Mutations in a nanobody against a Bacillales PH domain-containing protein

The target is a PH domain-containing protein from Bacillales, or possibly one domain of it.

Target sequence: MRVIAEQPYVKVERYIALTGKHYIEDDRTLYLCTDRILSKYHEFPLEIVWDVSYRRVGPRGGLLYLHTKKGVNVYTVKESPEQFIEAFRNVK

Starting nanobody, numbered sequentially along the chain: DVQLQASGGGSVQAGGSLRLSCVASQNITRFAMLGWYRQVPGSQRERVALIILGNFLLAGSVEGRFTISRDNAKNSIYLQMNNLKPEDSAVYYCRAESKPSYWGQGTQVTVSS

Co-folded model of the target and the binder:
Amino acid sequence: MRVIAEQPYVKVERYIALTGKHYIEDDRTLYLCTDRILSKYHEFPLEIVWDVSYRRVGPRGGLLYLHTKKGVNVYTVKESPEQFIEAFRNVK
Amino acid sequence: DVQLQASGGGSVQAGGSLRLSCVASQNITRFAMLGWYRQVPGSQRERVALIILGNFLLAGSVEGRFTISRDNAKNSIYLQMNNLKPEDSAVYYCRAESKPSYWGQGTQVTVSS
């Protein structure tokens, strides 16, 4: 299948070390394809994805929301997802 | 650590075909994502093809011309490249995604008009 657009996102993971709680970022990507959105852990058929939106948080990034039949999935992004959202609207 | 060995690059005329191979030192069924990237000097690596969650993804620029496949018994992934164009000239890298990602050493593909 063809990849139409991609959106980098991060998953923040916590761990405990001698100096207290710490956070690491796991870099991941959402792939918009002709009939679904994919990541290495999740698959969303476009038929269940009603909308994709974002809320800017800070100077360059924010929160990307996948509004699906099964609920809202939230992704931390470091770059504006406007191109990804526009691509989604063009295939929907 | 995982080692990836890429091979199969070379020089061909436009319209020709090549088949790239990437052999992993470990069982490739352990990786959630496998694929091929390419890079022209001075540019970022770009995604060519991925295998992710049992899906075979292709960049729009190579759809219909390239095919990605895997052979679990040989711990290998392949890129069949047909109808090659000069803009396909690049170093091709295989990738296996885990924490961290593992990359092959690259194989040069050169397509002349």

All structures and binding outcomes here are predictions, and none has been measured.

Design 1. The starting nanobody, the first parent sequence, receives I52W, L58W and E97D. In CDR2, I52 rests against target Y31, S39 and K40, and L58 forms backbone hydrogen bonds with target M1 and V3. In CDR3, E97 makes a salt bridge with target K40. Under these mutations, the interface is predicted to become much weaker. No reliable binding mode emerges. Tryptophan may crowd position 52 and aspartate may shorten the reach of position 97, but their effects cannot be separated.

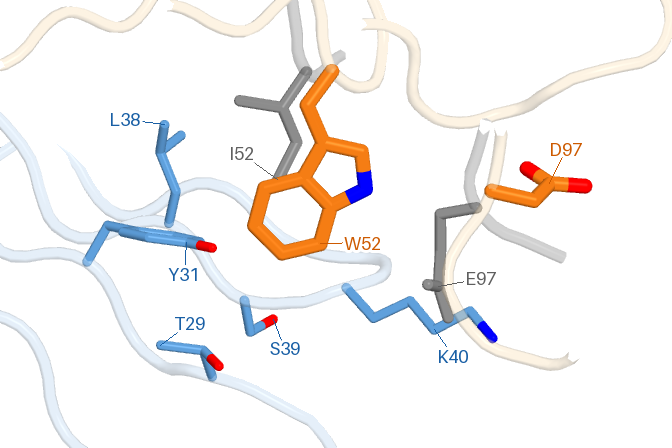
I52W and E97D near target Y31, S39 and K40, with old side chains gray, new ones orange and target residues blue. In every panel, a dashed line is a polar contact in that particular model; the description keeps to bonds found in a majority of the models.

Design 2. A32E, I52W and L57D are combined. A32 in CDR1 touches target K40, as does I52, while L57 in CDR2 sits among target M1, V3, Y31, C33 and L38. In predicted binding, the variant is severely impaired. Its placement is uncertain. Burying aspartate in a hydrophobic patch is probably costly, although either accompanying mutation could contribute.

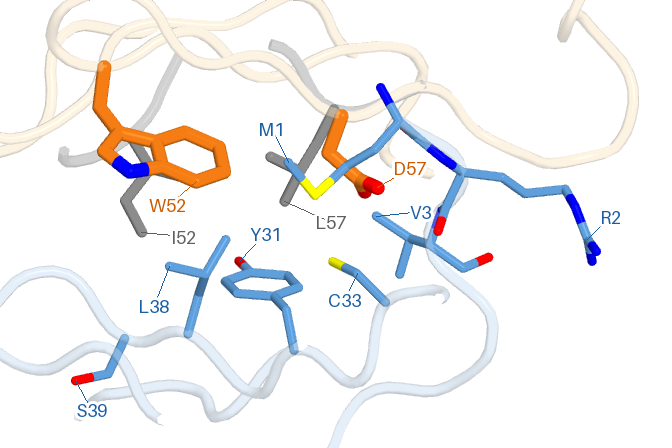
L57D and I52W laid onto the parent's pose, near target M1, V3, Y31, C33 and L38.

Design 3. L50Y, L57F and L58F make three CDR2 leucines aromatic. L50 touches target Y31, L57 occupies the hydrophobic patch, and L58 pairs with the target backbone. The computed outcome is a large loss of binding. No convincing complex forms, perhaps because at least one ring does not fit where leucine does.

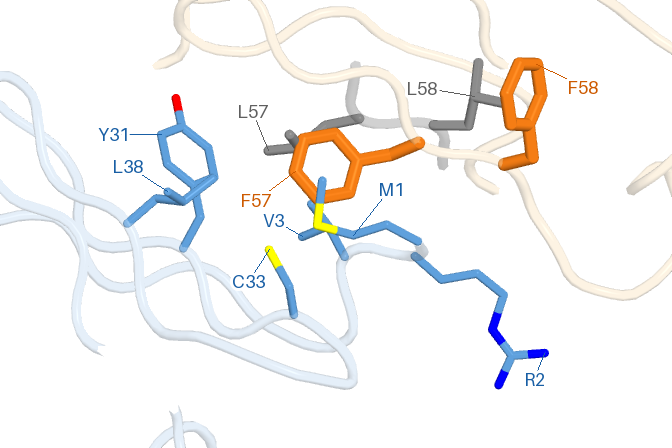
L57F and L58F beside target M1, R2, V3, Y31 and L38.

Design 4. E97R alone reverses the charge that pairs with target K40. When it is introduced, the modelled complex is far weaker. New contacts cannot be assigned, but arginine would replace attraction to the lysine with repulsion, which suggests that this salt bridge matters.

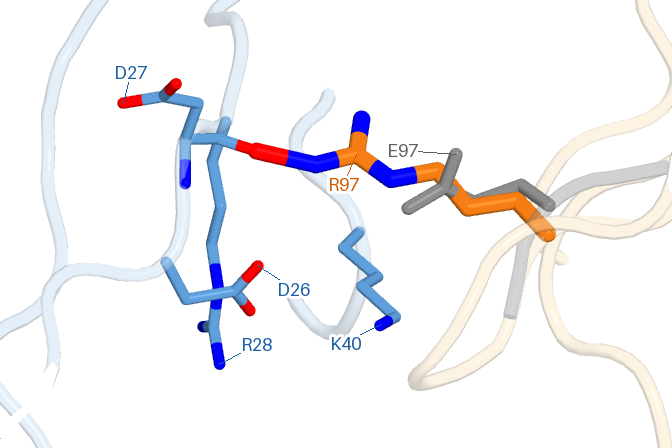
E97R with target D26, D27, R28 and K40.

Design 5. L50R replaces the leucine lying against target Y31. The variant shows greatly reduced predicted binding and has no well-defined orientation. A long, charged side chain probably substitutes poorly for compact nonpolar packing on the tyrosine.

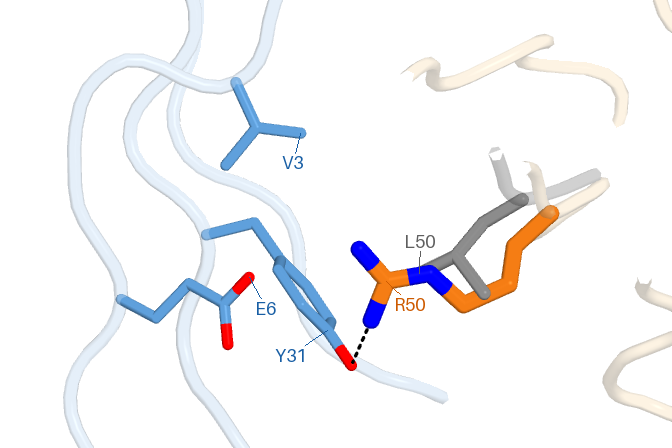
L50R near target V3, E6 and Y31.

Design 6. M33F, L57I and K99H alter all three CDRs. M33 only grazes target Y31, and L57 fills the hydrophobic patch. K99 forms salt bridges with target E13 and D26, while lying near the similarly charged target R28. Under these mutations, the interface is expected to become much weaker. The binding geometry is unresolved. Isoleucine's branching near the backbone may suit the patch poorly, but that mutation is not tested alone.

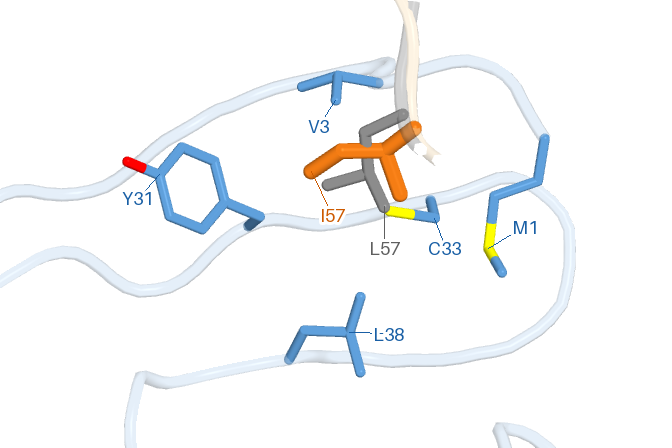
L57I among target M1, V3, Y31, C33 and L38.

Design 7. L57M changes only the leucine that contacts target M1, V3, Y31, C33 and L38. In modelled binding, the variant is strongly impaired, and it cannot be placed reliably. Since methionine is also hydrophobic, the patch appears to depend on leucine's shape as well as its nonpolar character.

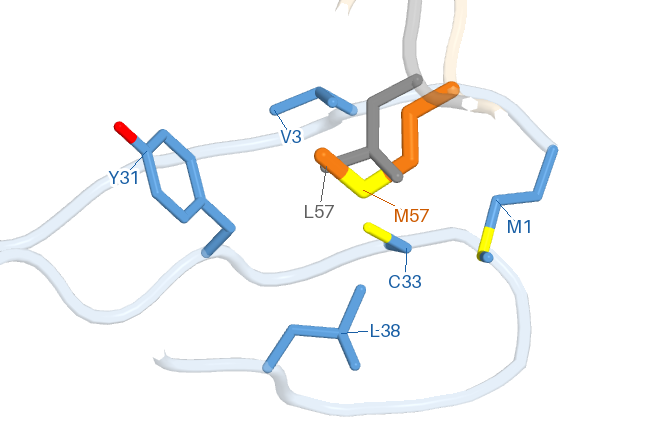
L57M beside target M1, V3, Y31, C33 and L38.

Design 8. L53Y, N55F and L58V all fall in CDR2. L53 lies against target K40, Y41 and H42. N55 touches target M1 and L38 and hydrogen-bonds to target R36, while L58 pairs with the target backbone. The predicted outcome is a loss of binding, so the starting nanobody remains the parent sequence. Y53 contacts target Y41, H42 and E43, F55 contacts target M1, R36, L38 and E43, and V58 keeps the backbone bonds. Losing the hydrogen bond at 55 or the lysine contact at 53 may outweigh the new packing.

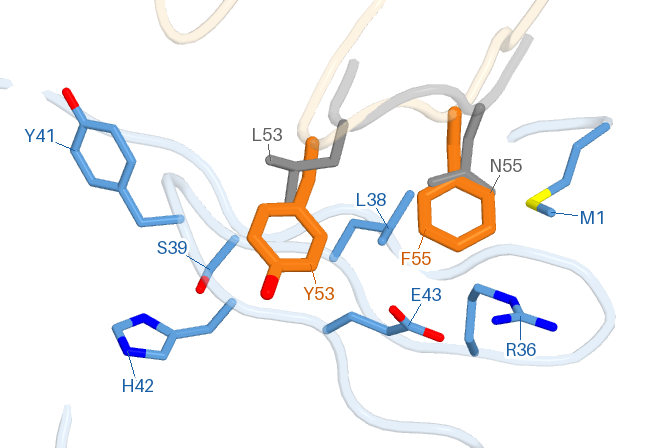
N55F and L53Y with target M1, R36, L38, Y41, H42 and E43.

Design 9. P100L replaces a CDR3 proline that has no persistent contact with the target. When it is introduced, the predicted complex is tighter, and this design becomes the parent sequence. L100 makes no lasting contact either, while binder K99 loses both its salt bridge to target E13 and its unfavorable proximity to target R28. The contacts do not clearly explain the gain, although removing proline may let the loop settle differently.

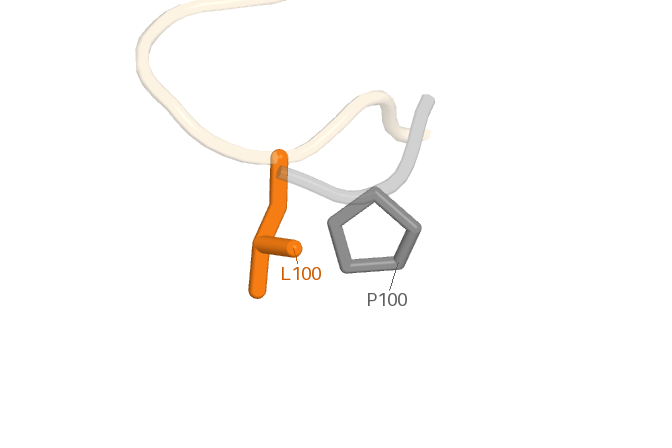
P100L, with no target residue close enough to be drawn.

Design 10. N55R, L58Y and K99Y are added to P100L. In this parent, N55 touches target M1 and L38 and hydrogen-bonds to target R36 and E43, L58 pairs with the target backbone, and K99 has no consistent partner. The variant shows improved predicted binding and becomes the parent sequence. R55 retains the packing and forms a salt bridge with target E43, despite the nearby positive charge of target R36. Y58 keeps the backbone bonds, and Y99 meets target I24. Binder I52 and L53 also gain contact with target K40, and L53 with target E43. The salt bridge and added packing plausibly help, but no single mutation can be credited.

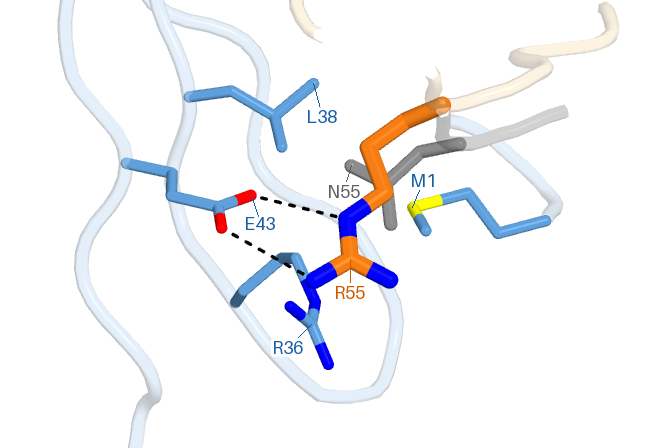
N55R with target M1, R36, L38 and E43.

Design 11. A32P, L53Q and L57F are made in the new parent sequence. A32 touches target K40 and Y41, L53 spans target K40 through E43, and L57 occupies the hydrophobic patch. Under these mutations, the computed interface becomes far weaker. No dependable arrangement is found. Proline may distort CDR1, glutamine may weaken nonpolar packing, and phenylalanine may misfit the patch.

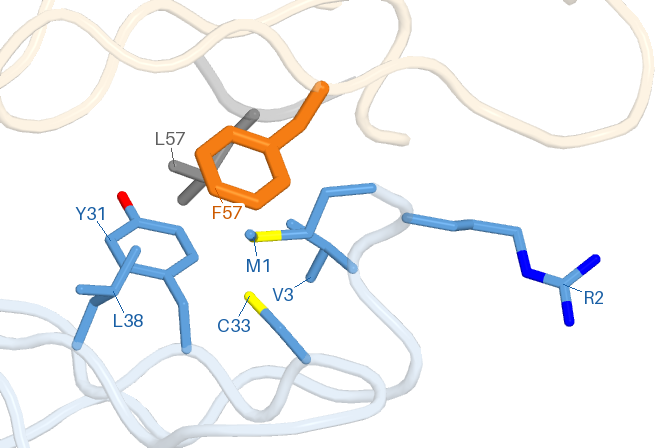
L57F near target M1, V3, Y31, C33 and L38.

Design 12. F56R, E97L and S98R are combined. F56 in CDR2 pairs with the backbone of target M1. In CDR3, E97 and S98 hold target K40 through a salt bridge and a backbone hydrogen bond, respectively. In expected binding, the variant is severely impaired, and its contacts are uncertain. Removing the acid and adding positive charge near the lysine is a plausible cause, consistent with design 4, though F56R may also contribute.

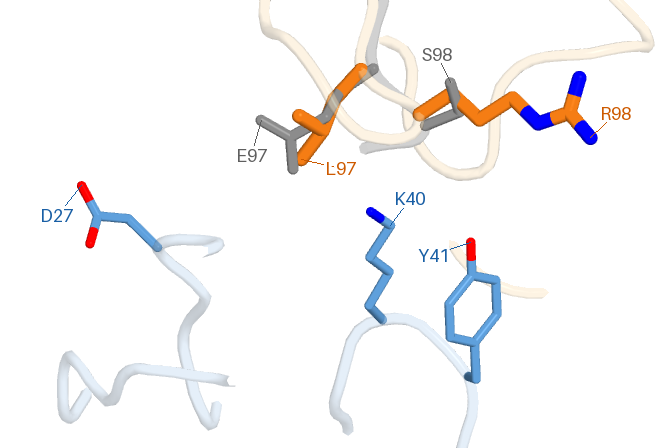
S98R and E97L beside target D27, K40 and Y41.

Design 13. L53Y alone replaces the leucine lying across target K40, Y41, H42 and E43. The predicted outcome is a large loss of binding, with no clear docking position. Tyrosine finds contacts here in design 8, but that design has different neighbors and also falls behind its parent. The smaller leucine seems to match this surface better.

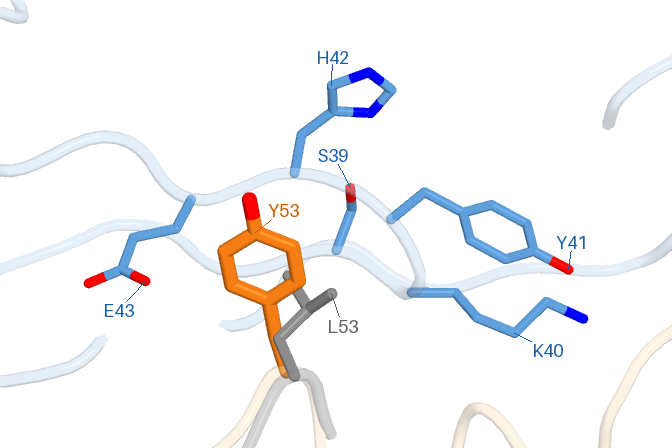
L53Y with target K40, Y41, H42 and E43.

Design 14. S98P replaces the serine that makes a backbone hydrogen bond to target K40. When it is introduced, the modelled complex is much weaker. P98 has no stable contact, binder Y99 loses target I24, and binder L53 loses target E43. Proline restricts the backbone and lacks an amide hydrogen, so it may reshape CDR3 and disturb contacts beyond its own.

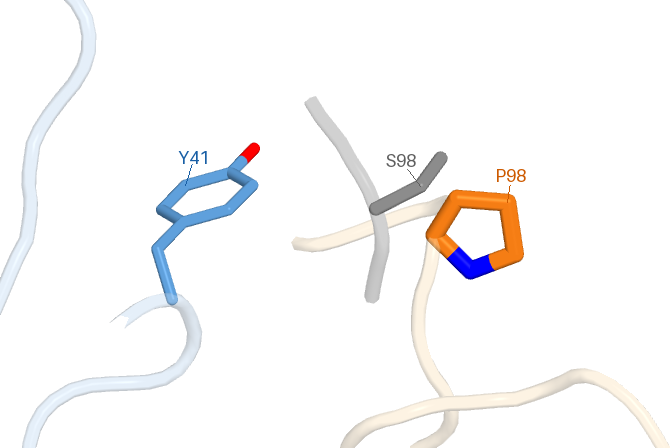
S98P near target Y41.

Design 15. R55P removes the arginine that touches target M1 and L38 and pairs with target E43. The variant shows sharply reduced predicted binding and adopts no trustworthy pose. Proline cannot supply the polar side-chain contacts of arginine or asparagine, and it may also strain the adjacent backbone pairing.

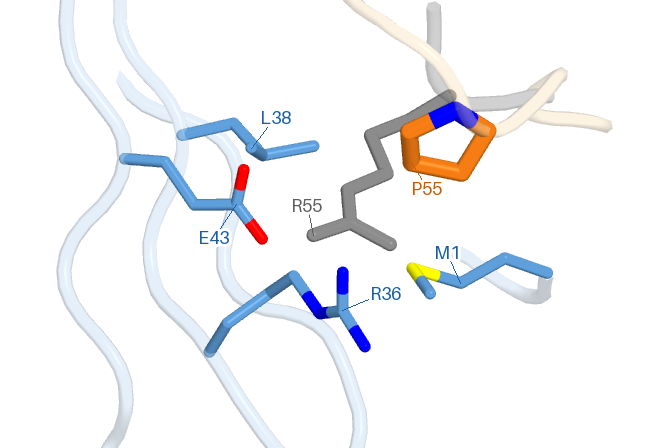
R55P beside target M1, R36, L38 and E43.

Design 16. L50P replaces the CDR2 leucine resting on target Y31. Under this mutation, the interface is predicted to become far weaker. The nanobody's position is again undetermined. Proline probably gives up leucine's packing and may disrupt the local fold.

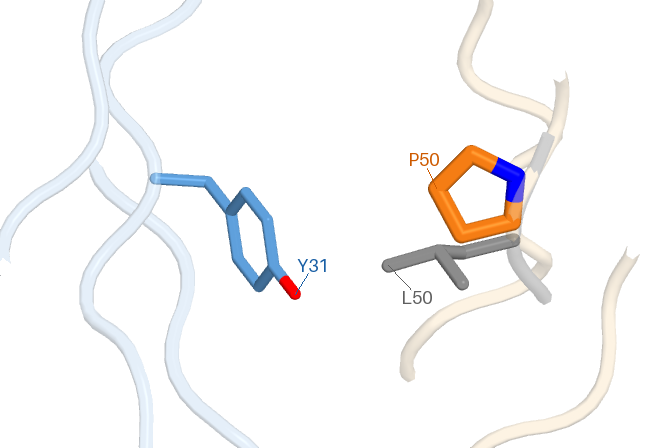
L50P with target Y31.

The best design overall is design 10, which carries N55R, L58Y, K99Y and P100L. Its predicted binding is far better than that of the starting nanobody, and its interface is modelled with moderate confidence.

Final sequence: DVQLQASGGGSVQAGGSLRLSCVASQNITRFAMLGWYRQVPGSQRERVALIILGRFLYAGSVEGRFTISRDNAKNSIYLQMNNLKPEDSAVYYCRAESYLSYWGQGTQVTVSS

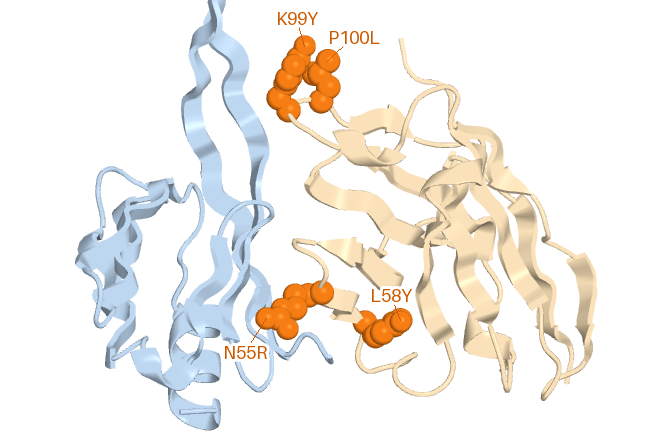
The final complex, with the target pale blue, the binder pale orange and the side chains that differ from the start as orange spheres.

The predictions favor a binder whose CDR2 carries most of the interface through closely fitting aliphatic side chains. Leucine is preferred at 57 for the patch of target M1, V3, Y31, C33 and L38, at 50 for target Y31, and at 53 for target K40 through E43. Binder I52 and A32 add packing, although neither is varied alone. Binder positions 56 and 58 pair with the target through their backbones, and at 58 this pairing persists with leucine, valine or tyrosine. The nanobody's framework residues R47 and E63, never mutated, form salt bridges with target E6 and R2, respectively.

Around this core, the predictions favor glutamate at binder position 97 and an unrestricted backbone at 98 to engage target K40, along with leucine over proline at 100. Arginine at 55 facing target E43 and tyrosine at 99 facing target I24 are favored as a set with Y58. The predictions argue against positive charge at binder positions 50 and 97, proline at 50, 55 and 98, tyrosine at 53, and even a change as mild as methionine at 57.